A nanobody against the ribonuclease VapC22

The nanobody covered a patch of the bacterial ribonuclease VapC22 where the N-terminal segment, short strands and neighbouring loops met. The surface offered methionine and aromatic side chains for packing, with glutamine and backbone groups available for hydrogen bonds. All structures and outcomes described here were computed, and none was checked by experiment.

Target sequence: MSEQFLVTDTHPLIYFFCNNQSRLSTKARRAFTAATETMTTVIYVPTPVIWEVAMLVEDKQITISEPFSDWIDELFQYKAIVPASFEVDTVKNYYGLNYHNDPFDRAIVATALQLDLPLISNDGKMHEHKPCKLFWD

Starting nanobody: QVKLQESGGGLVQPGGSLRLSCASSVPISSFLSVGWYRQAPGKQRELVAGINSRGSPFYADSVKGRFTISRDDAKNTVFLQMNSLTTEDTAVYYCNAISLEGGRPYNYWGQGTQVTVSS

Residues are numbered sequentially along each chain, not by an antibody scheme. In the starting model, the binder's CDR1 and CDR2 loops gathered around target M39, while CDR3 lay across target Q4, F5, T40, V42 and Y44. This design was the first lead.

1. The first variant replaced I with V at position 98, G with A at 103 and P with F at 105. In CDR3, I98 had touched target Q4, F5 and T40, the G103 backbone had hydrogen-bonded to target Y44, and P105 had rested on target F5 and Y44. The variant was predicted to perform far worse than the current lead. No reliable binding geometry emerged, leaving the responsible replacement unidentified.

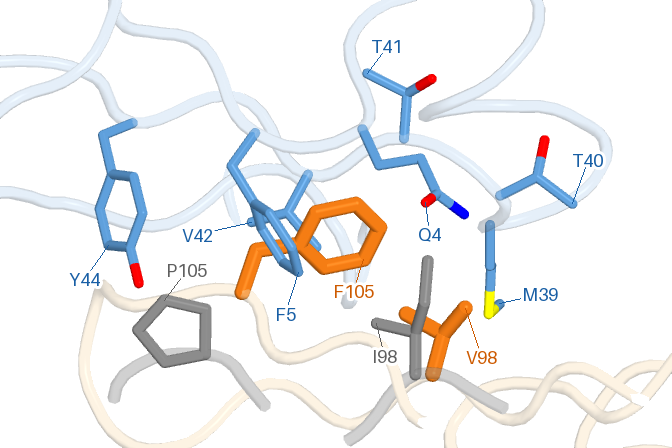
P to F at 105 and I to V at 98, laid onto the lead's pose near target Q4, F5 and Y44, with old side chains gray, new ones orange and target residues blue. Dashes in these pictures mark polar contacts in a single prediction; the discussion ignores those that don't recur across predictions.

2. R to N at position 54, F to L at 58 and L to Q at 100 altered residues that had packed, respectively, on target M39, on T38 and T40, and on V42. Modelling suggested much poorer binding. The nanobody could not be placed with confidence, but reduced nonpolar surface at these separate sites was a plausible cause.

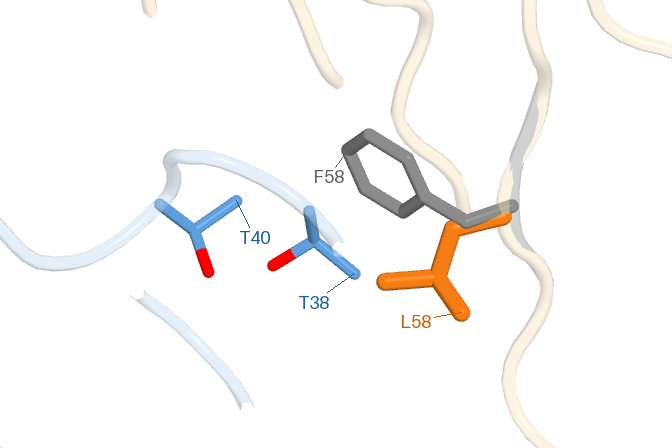
F to L at 58, overlaid on the lead's pose beside target T38 and T40.

3. S to L at position 33 was combined with N to R at 52 and F to T at 58. Binder S33 and N52 had touched target M39 and hydrogen-bonded to the target backbone at M39 and E37, respectively, while binder F58 had covered target T38 and T40. Introduced into the current lead, the replacements severely impaired predicted binding and left no dependable pose. Larger side chains may not have fitted where short polar ones approached the target's main chain.

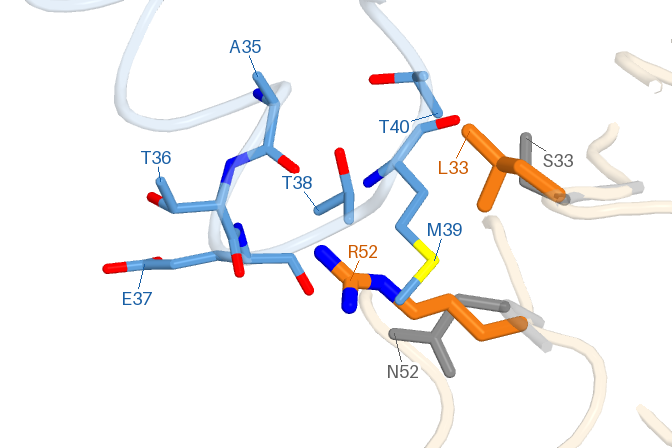
N to R at 52 and S to L at 33, superimposed on the lead's pose near target E37, T38 and M39.

4. This variant carried F to S at position 58, L to N at 100 and G to Y at 103. The original residues had met target T38 and T40, V42, and Y44, respectively. It was predicted to perform worse than the current lead. Binder S58 kept only target T38, N100 touched target V82 and hydrogen-bonded to the target's K79 backbone, and Y103 packed on target V82 and P83. These gains apparently failed to offset the losses, which included the hydrogen bonds to target Y44 and, from binder N52, to target E37.

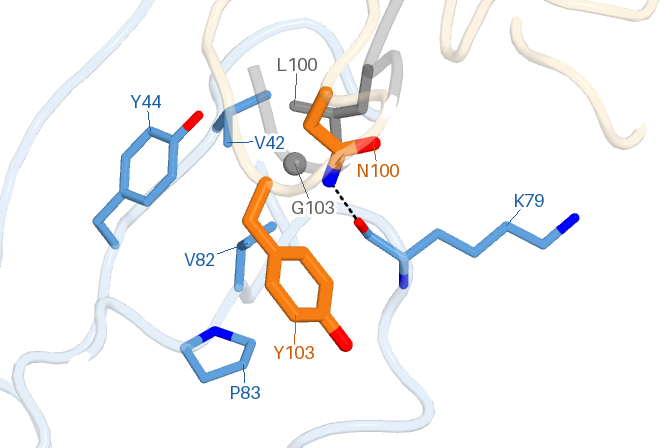
L to N at 100 and G to Y at 103, with target V42, Y44, K79, V82 and P83.

5. S to G at position 33, R to V at 54 and I to Y at 98 came together. Binder S33 and R54 had contacted target M39, and I98 had sat against target Q4, F5 and T40. The calculation pointed to much poorer binding, with no trustworthy pose. Losing the serine hydroxyl or crowding position 98 with a ring could each have contributed.

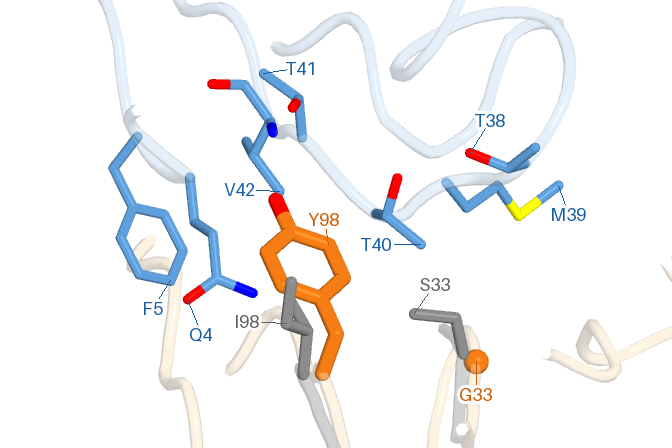
I to Y at 98 and S to G at 33, laid onto the lead's pose near target Q4, F5, M39 and T40.

6. R to Y at position 54 changed a CDR2 residue that had leaned on target M39. The replacement boosted predicted binding, and the variant became the current lead. Y54 retained target M39, added packing on target K79 and hydrogen-bonded to the backbone of target Q77. The ring probably offered a firmer packing face while removing a positive charge near the lysine. Elsewhere, binder L100 reached target V82 and binder W109 reached target M1, although binder N96 lost its hydrogen bond to target Q4.

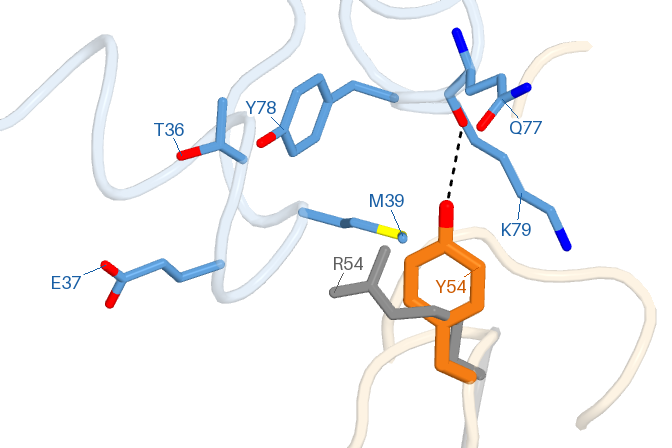
R to Y at 54, with target M39, Q77 and K79.

7. S to Y at position 33, Y to I at 54 and F to H at 58 were made next. Binder S33 had bonded to the target's M39 backbone, Y54 had engaged target M39, Q77 and K79, and F58 had lain on target T38 and T40. The variant was predicted to fare far worse than the current lead. Its placement was uncertain, though a bulky ring at 33 may have obstructed the approach to the target loop.

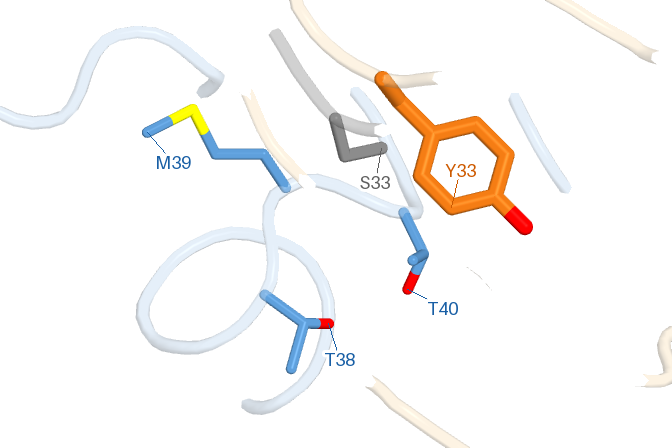
S to Y at 33, with target T38, M39 and T40.

8. S to R at position 33 accompanied Y to V at 54 and Y to D at 106. Binder S33 and Y54 had both packed on target M39, whereas Y106 had only grazed target F5. Modelling indicated much poorer binding and produced no convincing complex. Arginine was possibly too long for the serine's site, but the loss of either aromatic ring could also have mattered.

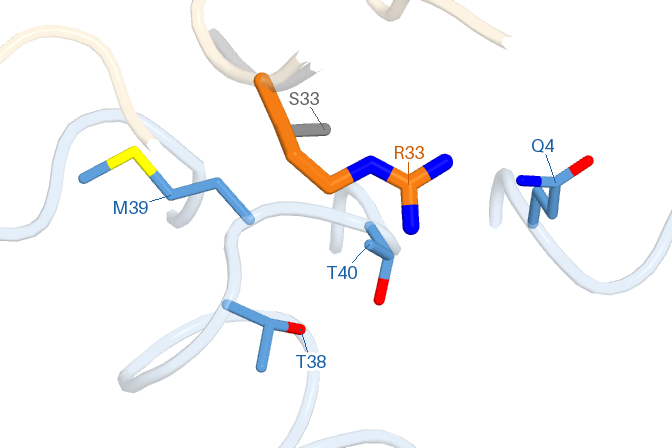
S to R at 33, overlaid on the lead's pose near target Q4, T38, M39 and T40.

9. N to E at position 107 replaced a CDR3 residue that had hydrogen-bonded to target Q4 and packed on target F5. The change left predicted binding essentially unaltered and was not carried forward. E107 preserved those contacts and added a hydrogen bond to target S2. A polar contact so near the chain end may have been worth little in competition with water.

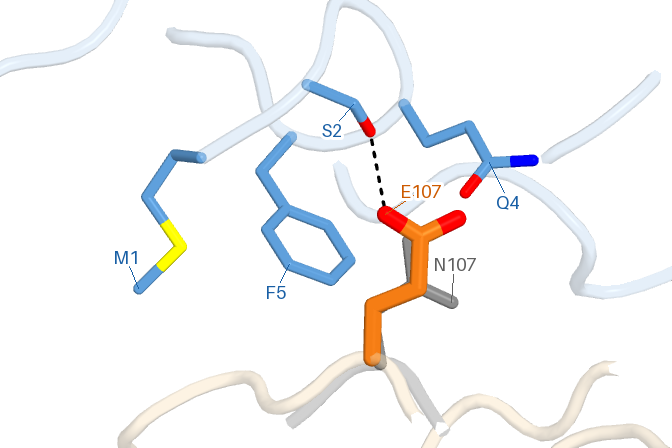
N to E at 107, with target M1, S2, Q4 and F5.

10. N to S at position 52 shortened a CDR2 side chain that had hydrogen-bonded to the backbone of target E37 and touched target T38 and M39. The variant was predicted to perform far worse than the current lead. S52 kept the packing but not the hydrogen bond, probably because serine could not reach. Binder Y54 also lost its bond to target Q77 and binder L32 its contact with target A80, although binder N96 regained target Q4. This isolated replacement suggested that the asparagine helped seat the surrounding loops.

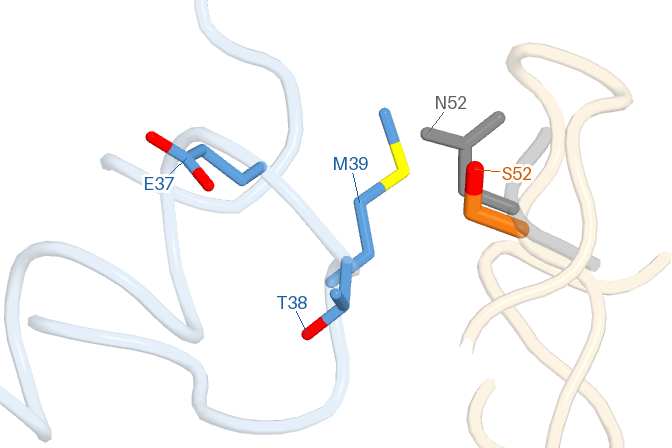
N to S at 52, with target E37, T38 and M39.

11. N to I at position 52, Y to V at 54 and I to D at 98 were combined. Binder N52 and Y54 had bonded to the target backbone at E37 and Q77, and I98 had packed on target F5 and T40. The calculation suggested much poorer binding, without a settled pose. Neither isoleucine nor valine could supply a side-chain hydrogen bond, and aspartate probably suited the target's phenylalanine poorly.

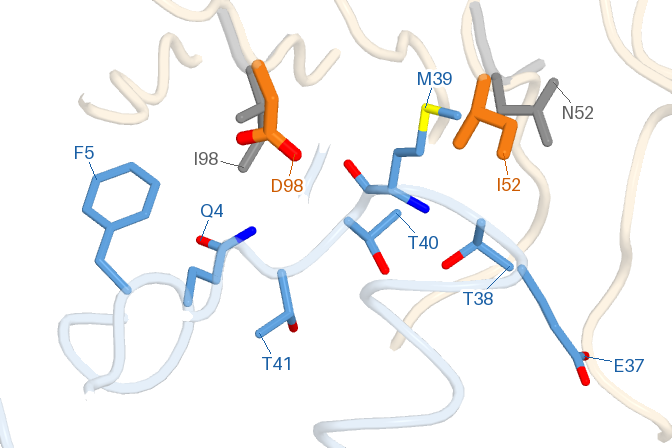
N to I at 52 and I to D at 98, superimposed on the lead's pose near target F5, E37, M39 and T40.

12. I to V at position 28 came with S to A at 53 and P to G at 105. Binder I28 had made no steady contact, S53 had brushed target M39 and K79, and P105 had packed on target F5 and Y44. Together the replacements boosted predicted binding, and all were kept in the new lead. V28 still lacked a steady partner, but A53 packed on target M39 and K79. The G105 backbone took over the hydrogen bond to target Y44 from binder G103, and binder N96 bonded again to target Q4. Better nonpolar packing and a more pliable CDR3 were plausible reasons, although no replacement could be credited alone.

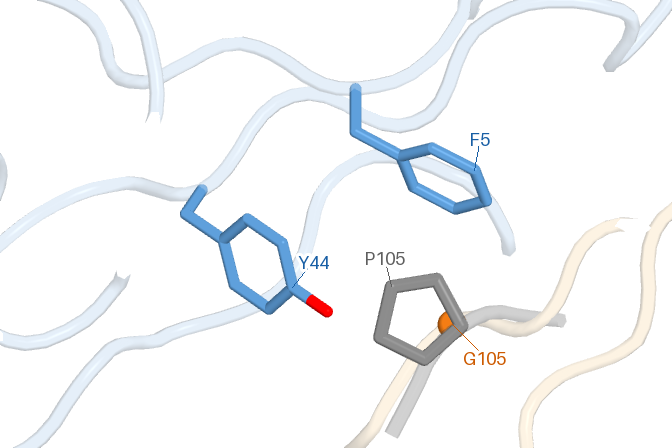
P to G at 105, with target F5 and Y44.

13. L to V at position 32 changed a CDR1 residue that had spanned target M39, K79 and A80. The variant was predicted to perform worse than the current lead. V32 touched only target M39, and a new contact between binder L100 and target V42 did not compensate. Leucine's extra length probably let it bridge the two target loops.

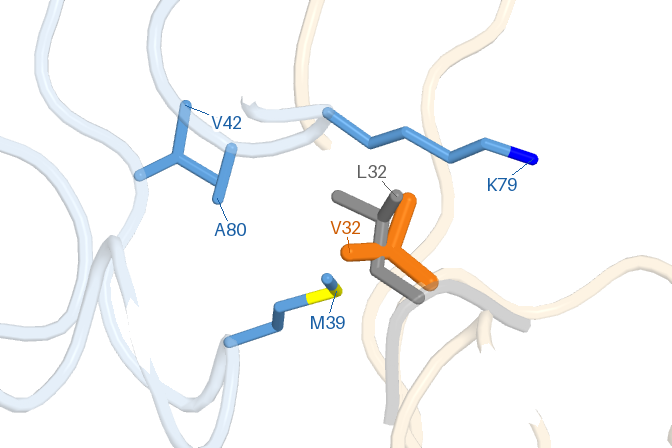
L to V at 32, with target M39, V42, K79 and A80.

14. S to F at position 33 was joined by R to F at 104 and G to E at 105. Binder S33 had bonded to the target's M39 backbone, R104 had skimmed target Y44, and the G105 backbone had bonded to that tyrosine. Modelling suggested much poorer binding and gave no reliable arrangement. Crowding at 33 or reduced backbone freedom at 105 might have been responsible.

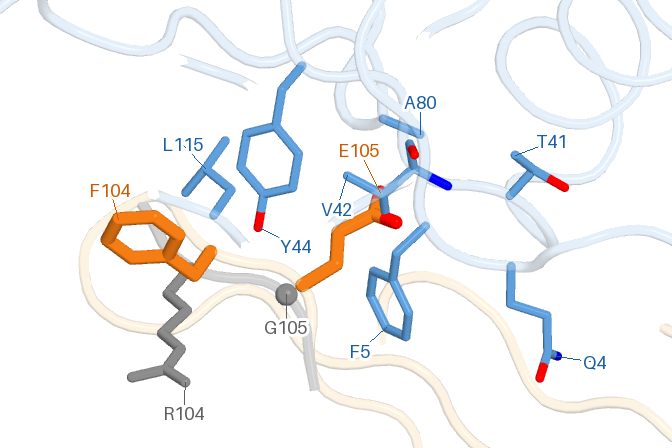
G to E at 105 and R to F at 104, laid onto the lead's pose near target F5, V42 and Y44.

15. I to L at position 98 moved the branch point of a side chain that had packed on target Q4, F5 and T40. The replacement did not appreciably alter predicted binding, so the lead kept isoleucine. L98 touched target F5, T40, T41 and V42, while binder L32 lost target A80 and binder A53 lost target K79. The site seemed to accept either aliphatic shape, with gains and losses roughly balanced.

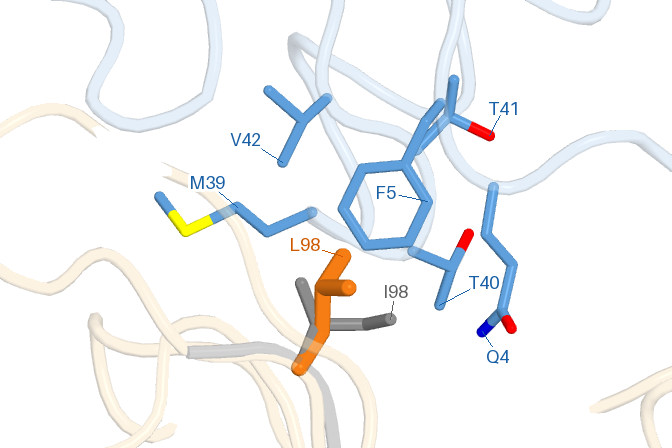
I to L at 98, with target Q4, F5, T40, T41 and V42.

16. V to I at position 28 and A to S at 53 restored starting residues, alongside N to L at 107. Binder V28 had lacked steady contacts, A53 had touched target M39 and K79, and N107 had bonded to target Q4 while packing on target F5. The variant was predicted to fare worse than the current lead. S53 made only glancing contact, and L107 packed on target Q4 and F5 without a hydrogen bond. Binder N96 also lost its bond to target Q4, and binder N52 its packing on target T38. Either the weaker polar network or the looser packing at 53 could have explained the decline.

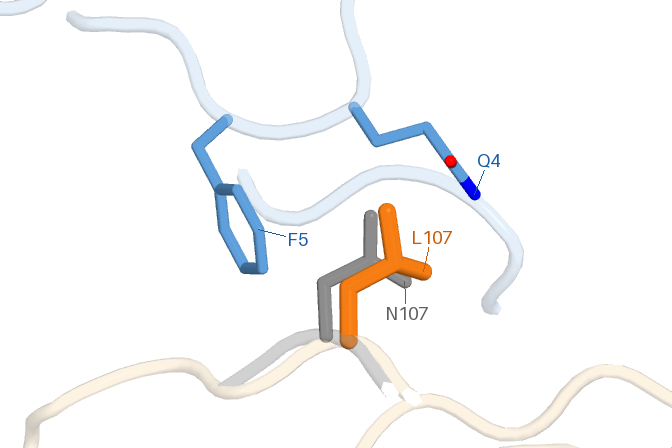
N to L at 107, with target Q4 and F5.

The best design overall was variant 12, predicted to bind far better than the start. It carried I to V at position 28, S to A at 53, R to Y at 54 and P to G at 105.

Final nanobody: QVKLQESGGGLVQPGGSLRLSCASSVPVSSFLSVGWYRQAPGKQRELVAGINAYGSPFYADSVKGRFTISRDDAKNTVFLQMNSLTTEDTAVYYCNAISLEGGRGYNYWGQGTQVTVSS

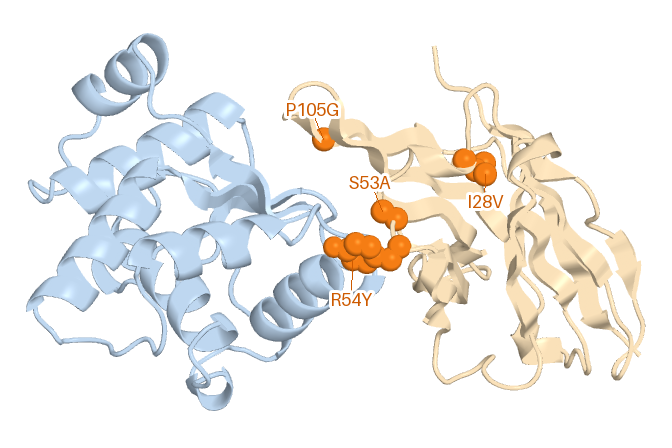
The final complex, with the target pale blue, the binder pale orange and side chains that differ from the start shown as orange spheres.

The predictions favored a binder that surrounded target M39 and reached across to target K79, using leucine at 32, tyrosine at 54 and, less certainly, alanine at 53. The tyrosine's packing persisted in the final model, whereas its bond to target Q77 did not. Asparagine at 52 and serine at 33 bonded to the target backbone, and phenylalanine at 58 covered target T38 and T40. Every variant altering 33 or 58 fared worse, though always with other replacements present.

In CDR3, the predictions favored isoleucine or leucine at 98 against target F5 and T40, and retained leucine at 100 against target V82. Target Q4 was served by hydrogen-bonding side chains, asparagine at 96 and asparagine or glutamate at 107, and target Y44 by the backbone of glycine at 105. The clearest things to avoid were shortening binder N52 or L32. More tentatively, the models disfavored bulk at 33, a charge or ring at 98, and a nonpolar side chain at 107.